Designing a nanobody against a stress-response A/B barrel protein

The surface this nanobody covers is mostly helical, with charged side chains lying beside hydrophobic ones and several glycines that leave the backbone accessible. It belongs to a bacterial stress-response A/B barrel domain-containing protein. Every structure and binding outcome here is a prediction, with no affinity measurement behind it.

Target sequence: MVRHVVMWRLKEDAGGKGRKEYAAMLAGELEGLGGLIPGILSIQAGVDHGCPGEGFDLVLVSDFPDWDALEAYQLHPEHERVRALVAGAAASRAVVDYQIS

Starting nanobody: QVQLQESGGGSVQAGGSLRLSCVASGSTSSIRSMDWYRQAPGKQRELVAGILSVGFTYYGDFVKGRFTISRDNAKNTVYLQMDSLKPEDTAVYYCAARIRLGKGSVRAYWGHGTQVTVSS

Residues are numbered sequentially along each chain, without an antibody numbering scheme. Every swap is in the binder. Each design is built from and compared with the reference, meaning the best design so far, which at first is the starting nanobody.

1. The swap D35N removes the charge from a CDR1 aspartate that only grazes the target's R81. Is any binding benefit expected? None; it is predicted to be a severe liability. The variant cannot be placed reliably on the target, so its contacts are unknown. Asparagine is nearly the size of aspartate, which suggests that the negative charge near R81 matters more than the faint contact implies.

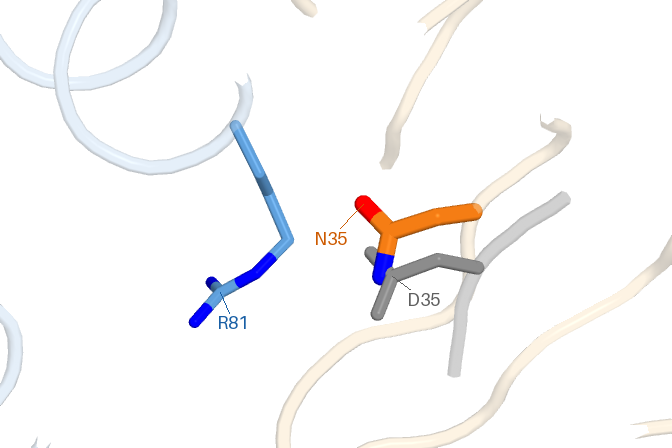
D35N beside the target's R81, with the old side chain in gray, the new one in orange and target residues in blue. Dashes in these pictures mark polar contacts in a single prediction; some don't hold up in repeat predictions, and the text doesn't count them.

2. V54M lengthens a CDR2 side chain that just brushes the target's M25. Claim: this variant and the reference bind about equally. True or false? True, by prediction. The new methionine does rest against M25, but the added contact brings no clear gain, perhaps because holding a flexible side chain still has its own cost. The reference keeps valine.

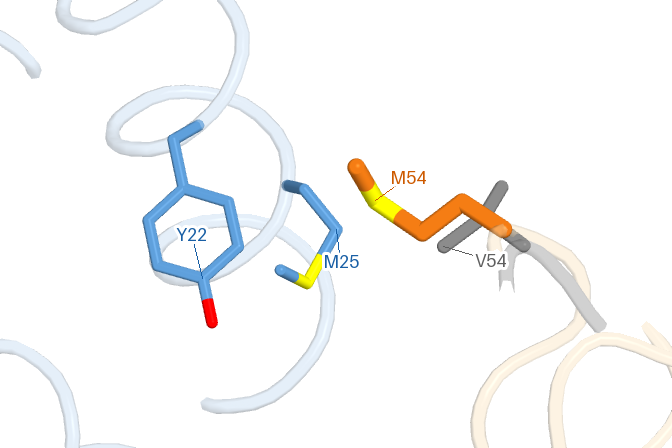
V54M with the target's Y22 and M25.

3. L52E, F56I and Y59H change CDR2 together. The binder's L52 lies against the target's M25 and L85, its F56 against Y22 and L85, and its Y59 only skims A84. What is the verdict? Detrimental to predicted binding. No dependable pose emerges. A charged glutamate on the hydrophobic M25 and L85 patch is a plausible cause, but this design cannot separate the three swaps.

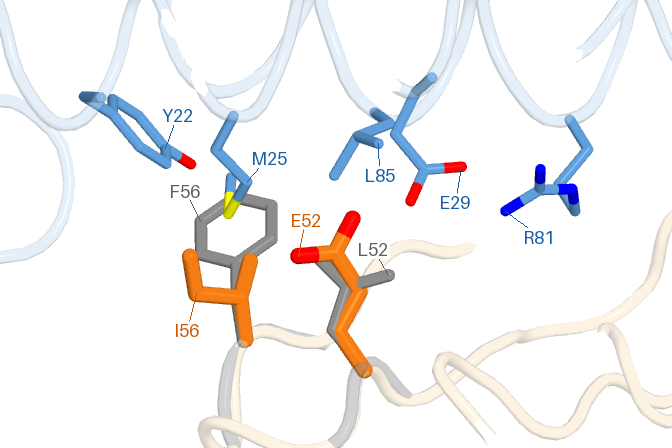
L52E and F56I, overlaid on the reference pose, with the target's Y22, M25, E29, R81 and L85.

4. L52Y, F56L and Y58E alter the same two hydrophobic residues, plus a CDR2 tyrosine that hydrogen-bonds to the target's R81 and leans on R81, A84 and L85. Do they give better affinity than the reference has? No, predicted affinity is much poorer, and the binding geometry is uncertain. Glutamate might complement an arginine, but it cannot cover A84 and L85 as a ring does. The added bulk at binder position 52 is another suspect.

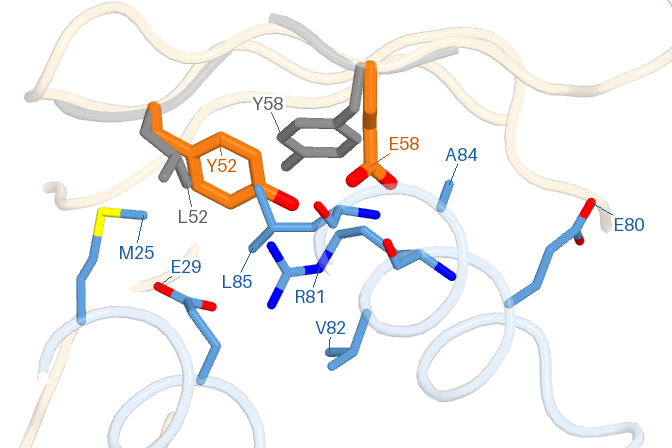
Y58E and L52Y, overlaid on the reference pose, with the target's M25, E29, E80, R81, V82, A84 and L85.

5. Next come S33K, F56V and Y59D. The binder's S33, in CDR1, is at the edge of contact with the target's R81, while F56 covers Y22 and L85 and Y59 skims A84. Any binding benefit? None; the set is a heavy liability in the prediction, with no settled pose. Lysine could be repelled by R81, and valine offers less surface than phenylalanine, but no one swap can be blamed.

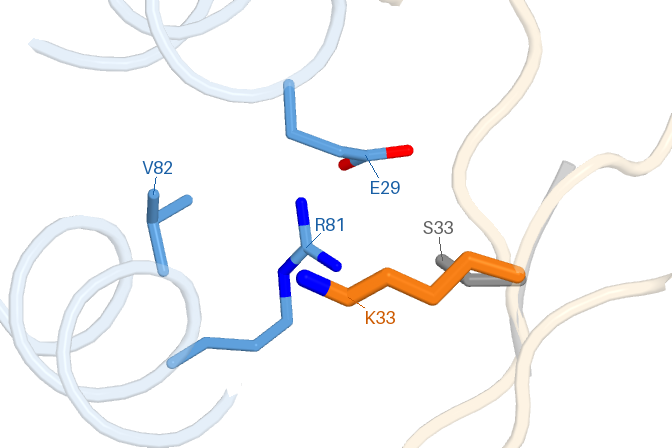
S33K, overlaid on the reference pose, with the target's E29, R81 and V82.

6. R98F replaces a CDR3 arginine that forms a salt bridge with the target's E78 and lies against R81, despite their like charges. Claim: the variant and the reference bind about equally. True or false? False; the variant is predicted to bind far worse, and its placement is unresolved. Phenylalanine removes the like-charge pairing but cannot make the salt bridge, which appears to be worth much more than that relief.

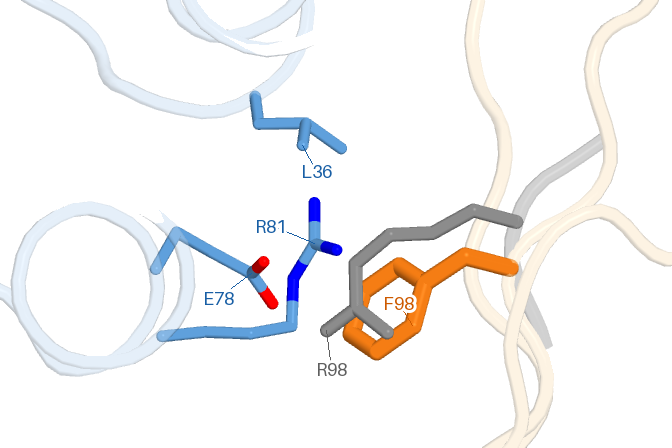
R98F with the target's L36, E78 and R81.

7. F56N puts a small polar side chain where the binder's ring meets the target's Y22 and L85. What is the verdict? Neutral for predicted binding. The asparagine gives up the hydrophobic contacts and hydrogen-bonds to Y22 instead, and the two effects seem to balance. Binder position 56 therefore does not appear to need an aromatic ring, though the reference keeps its phenylalanine.

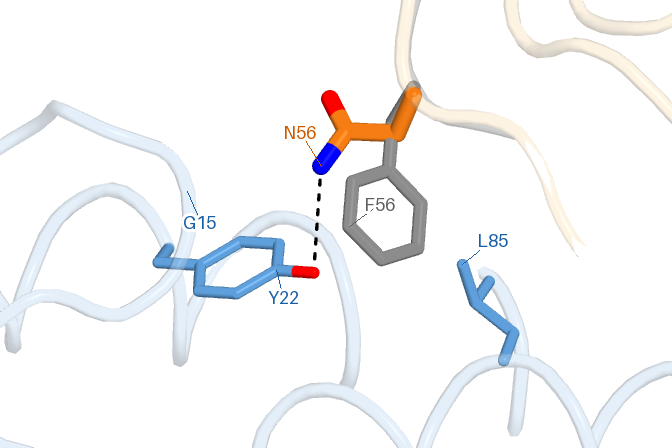
F56N with the target's G15, Y22 and L85.

8. S33D places a negative charge on the CDR1 serine that grazes the target's R81. Does it improve on the reference's affinity? No, computed affinity is poorer. With no trustworthy pose, the reason is a guess: the target's E29 and the binder's own D35 are nearby, and another acid may be one too many. Neither charge tried here has helped, although lysine came with other swaps.

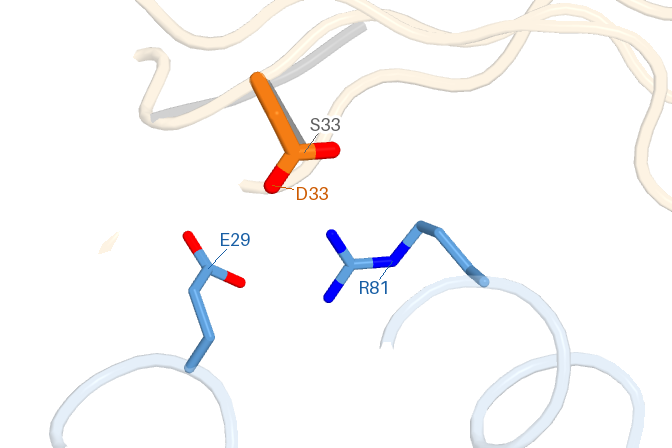
S33D with the target's E29 and R81.

9. R98W offers a larger ring in place of the binder arginine that pairs with the target's E78 and lies along R81. Any binding benefit? None; it is a major predicted liability, and no reliable complex forms in the model. Tryptophan can donate a hydrogen bond but has no charge. As with phenylalanine, aromatic surface apparently cannot replace the ion pair with E78.

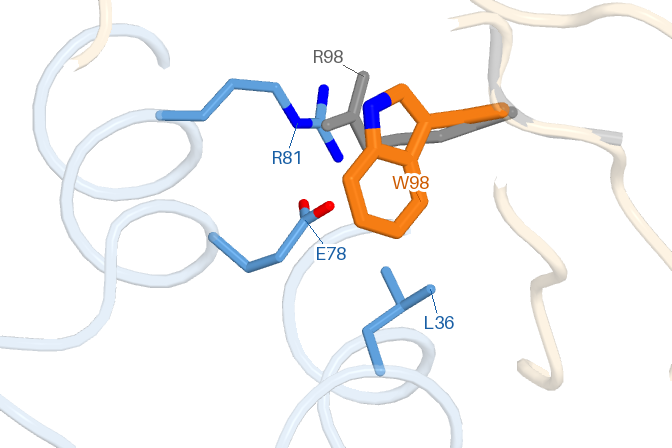
R98W, overlaid on the reference pose, with the target's L36, E78 and R81.

10. F56H, G104S and V106P span two loops. The binder's F56 covers the target's Y22 and L85, while in CDR3 its G104 brushes the target's G32 and its V106 sits against that glycine. Claim: the variant and the reference bind about equally. True or false? True, as modelled. Histidine rests on Y22 and hydrogen-bonds to it, but neither the serine nor the proline keeps a lasting target contact, and the binder's L52 leaves M25. Elsewhere, the binder's G102 backbone bonds to the target's E29, and its K103 makes a backbone hydrogen bond with G28 and a salt bridge with E31. Gains and losses seem to cancel, and the reference stands.

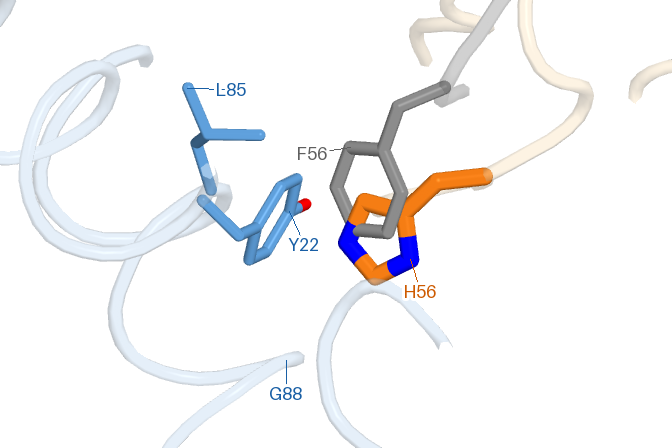
F56H with the target's Y22, L85 and G88.

11. Y58W enlarges the binder ring that lies across the target's R81, A84 and L85 and hydrogen-bonds to R81. What is the verdict? Strongly detrimental in the prediction, which finds no convincing pose. Tryptophan lacks the hydroxyl and has a broader shape, so it probably cannot reproduce either the bond or the fit. Being aromatic is not enough here.

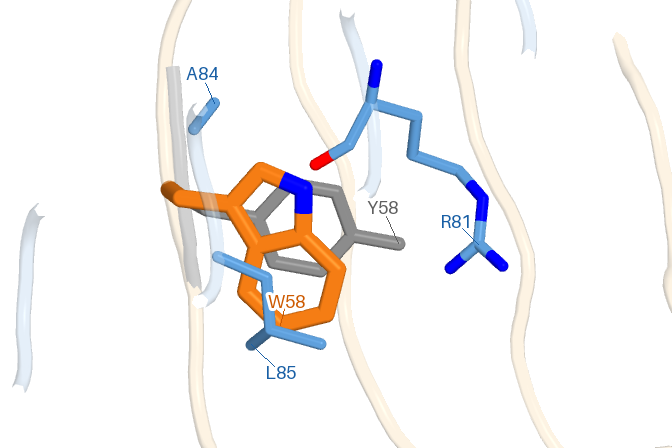
Y58W, overlaid on the reference pose, with the target's R81, A84 and L85.

12. R32Q, V106I and A108Q come together. The binder's R32, in CDR1, has no consistent target contact, its V106 sits against the target's G32, and its A108 just reaches L36 and E78. Do they give better affinity than the reference has? No, expected affinity is poorer, and the pose is in doubt. The two larger CDR3 side chains might crowd the helices, but the contacts do not identify a cause.

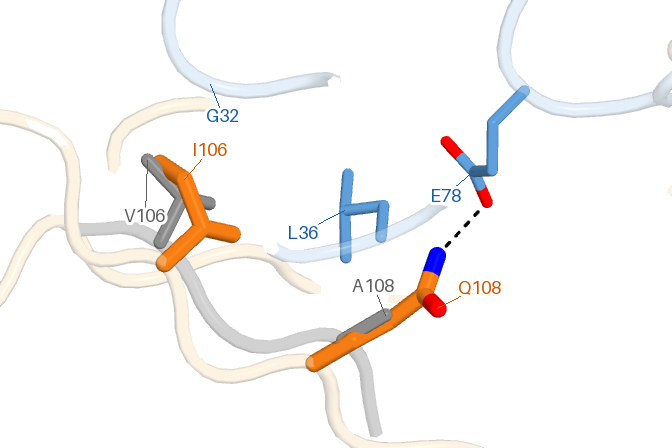
V106I and A108Q with the target's G32, L36 and E78.

13. D35Y puts a large ring in place of the binder aspartate that grazes the target's R81. Any binding benefit? None; predicted binding drops sharply, and the variant has no well-defined placement. Tyrosine can stack with arginine, and its bulk may be a problem here, but the much smaller asparagine also fares badly. The loss of negative charge fits both results.

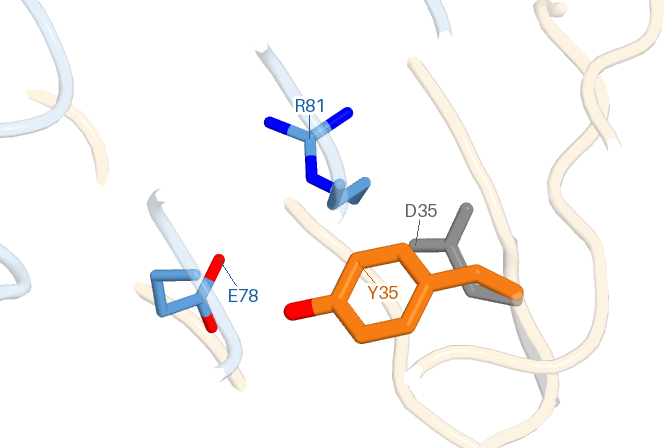
D35Y, overlaid on the reference pose, with the target's E78 and R81.

14. L52F keeps the binder hydrophobic where it meets the target's M25 and L85, with a bigger side chain. Claim: the variant and the reference bind about equally. True or false? False; far weaker binding is predicted, with no dependable pose. A rigid ring may not fit the space leucine fills. Together with the designs carrying glutamate or tyrosine here, this suggests that both size and hydrophobicity matter.

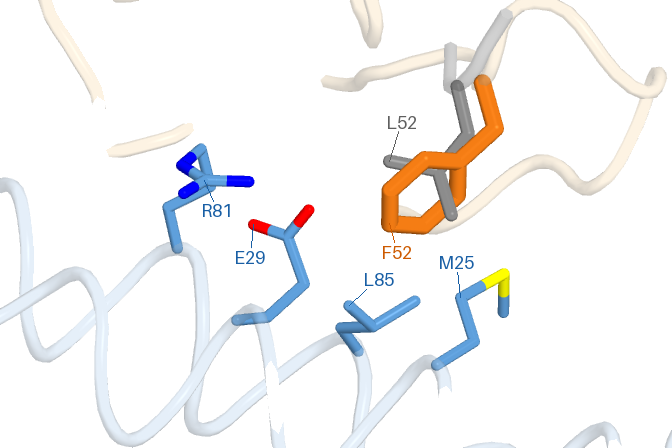
L52F with the target's M25, E29, R81 and L85.

15. G104T adds a branched side chain to the CDR3 glycine that brushes the target's G32. What is the verdict? Beneficial for predicted binding, and this design becomes the reference. The threonine itself has no persistent target contact. Instead, the binder's R100 now lies against the target's G28 and hydrogen-bonds to its backbone. Threonine allows fewer backbone shapes than glycine, so it may act by favoring a loop conformation that presents R100.

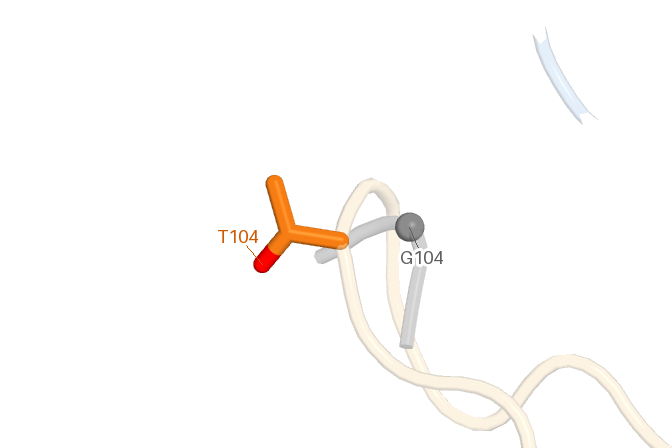
G104T, with no target residue close enough to be drawn.

16. D35I, made on the reference that now carries G104T, puts a hydrophobic side chain at the binder's light contact with the target's R81. Does it give better affinity? No, predicted affinity is far poorer, and the complex cannot be modelled with confidence. Polar, aromatic and aliphatic replacements have now all cost heavily, which points to the carboxylate that each removes.

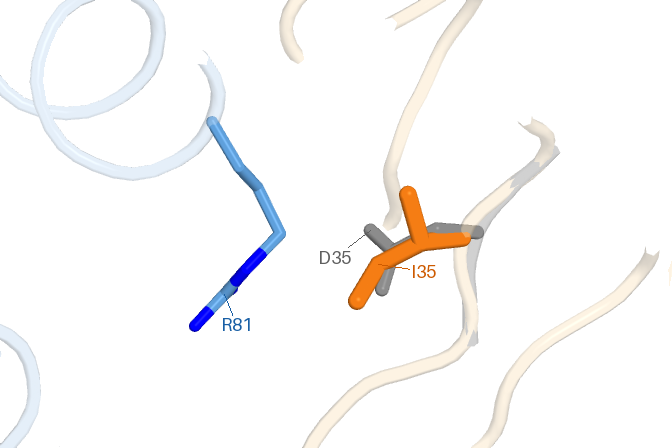
D35I, overlaid on the reference pose, with the target's R81.

17. Y58F removes only the hydroxyl from the binder tyrosine that hydrogen-bonds to the target's R81 and covers R81, A84 and L85. Any binding benefit? None; it is a predicted liability. The ring keeps its contacts but the hydrogen bond goes. The binder's S33 now bonds to R81 and its D35 moves against it, while in the framework Y37 loses its contact and backbone hydrogen bond with the target's P77, and L47 leaves E80. The hydroxyl seems to help seat the wider interface.

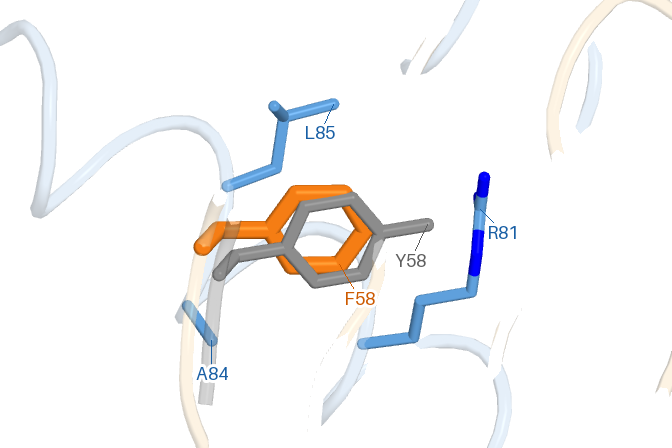
Y58F with the target's R81, A84 and L85.

18. R32N shortens and neutralizes a CDR1 arginine with no regular partner on the target. Claim: the variant and the reference bind about equally. True or false? False; the variant is predicted to bind better and becomes the reference. The asparagine hydrogen-bonds to the target's E29, and the binder's F56 gains contact with M25. A short amide may hold this bond more readily than a long, mobile arginine. Glutamine appeared here only among other swaps, so the two amides cannot be compared directly.

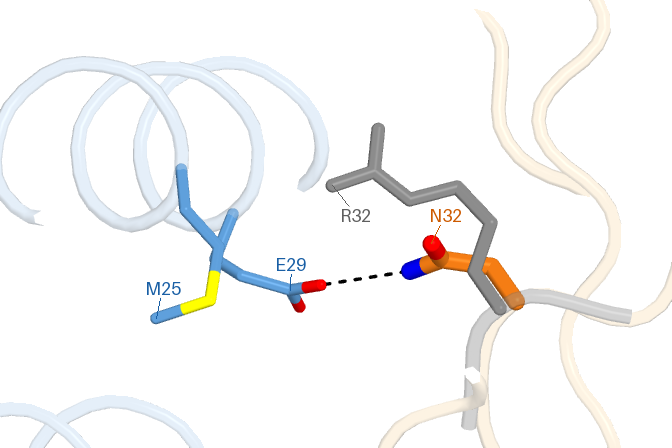
R32N with the target's M25 and E29.

19. F56I, K103S and A108V are added to G104T and R32N. In this reference, the binder's F56 touches the target's G15, K17, Y22 and M25, its K103 rests on E31, and its A108 skims L36 and E78. What is the verdict? Beneficial in the prediction, and all three swaps are kept. Isoleucine sits on Y22 and M25, serine makes a backbone-to-backbone hydrogen bond with the target's G32, and valine only grazes L36. The binder's S33 gains a hydrogen bond and its D35 a salt bridge with R81, while its N32 loses the bond to E29. Better pairing around R81 may explain the gain, but no single swap can take the credit; F56I also appears in the weaker design 3.

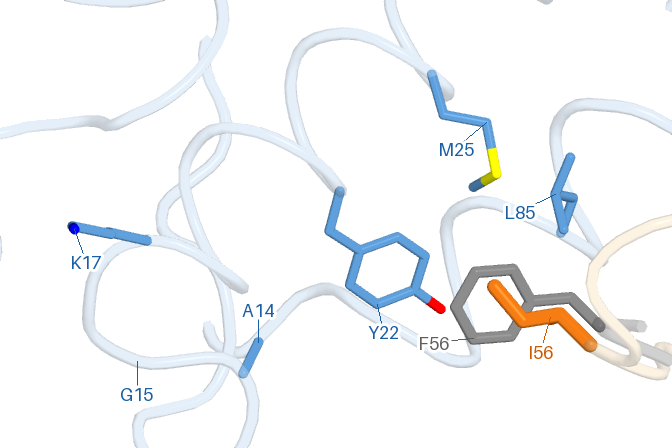
F56I with the target's A14, G15, K17, Y22, M25 and L85.

The best design overall is design 19, which carries R32N, F56I, K103S, G104T and A108V. It has a confidently modelled interface and is predicted to bind far better than the starting nanobody.

Final sequence: QVQLQESGGGSVQAGGSLRLSCVASGSTSSINSMDWYRQAPGKQRELVAGILSVGITYYGDFVKGRFTISRDNAKNTVYLQMDSLKPEDTAVYYCAARIRLGSTSVRVYWGHGTQVTVSS

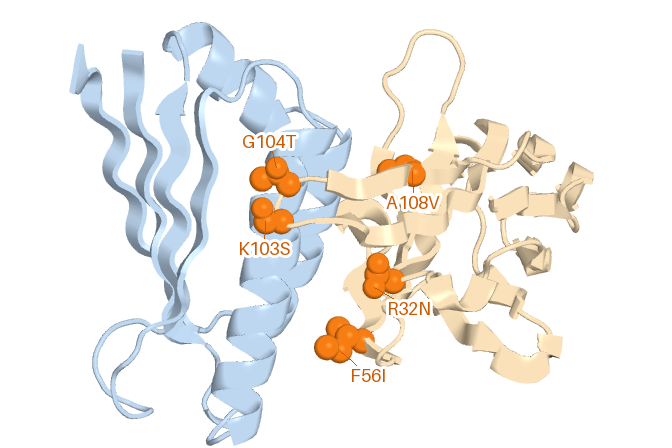
The whole final complex, with the target in pale blue, the binder in pale orange and the side chains that differ from the start as orange spheres.

The predictions favor a binder that surrounds the target's R81 with a small hydroxyl at position 33, an aspartate at 35 and a tyrosine at 58, whose ring also covers A84 and L85. They favor arginine at binder position 98 to pair with the target's E78, and leucine at 52 against M25 and L85. The final framework adds contacts that no swap tests: the binder's Y37 and Q44 meet the target's P77, its L47 meets E80 and R81, and its D61 pairs with R83.

There is more freedom at the edges. Binder position 56 accepts polar or hydrophobic side chains beside the target's Y22, and asparagine is favored over arginine at 32. In CDR3, threonine is favored over glycine at 104, in a loop that follows the target's glycine-rich helix: in the final model the binder's R100, S103 and T104 bond to the backbone of the target's G28, G32 and G35, respectively, and its V106 rests on G32 and L36.

The predictions argue against removing the binder's charge at 35 or 98, adding a charge at 33, putting a ring at 52, and either enlarging the tyrosine at 58 or taking away its hydroxyl.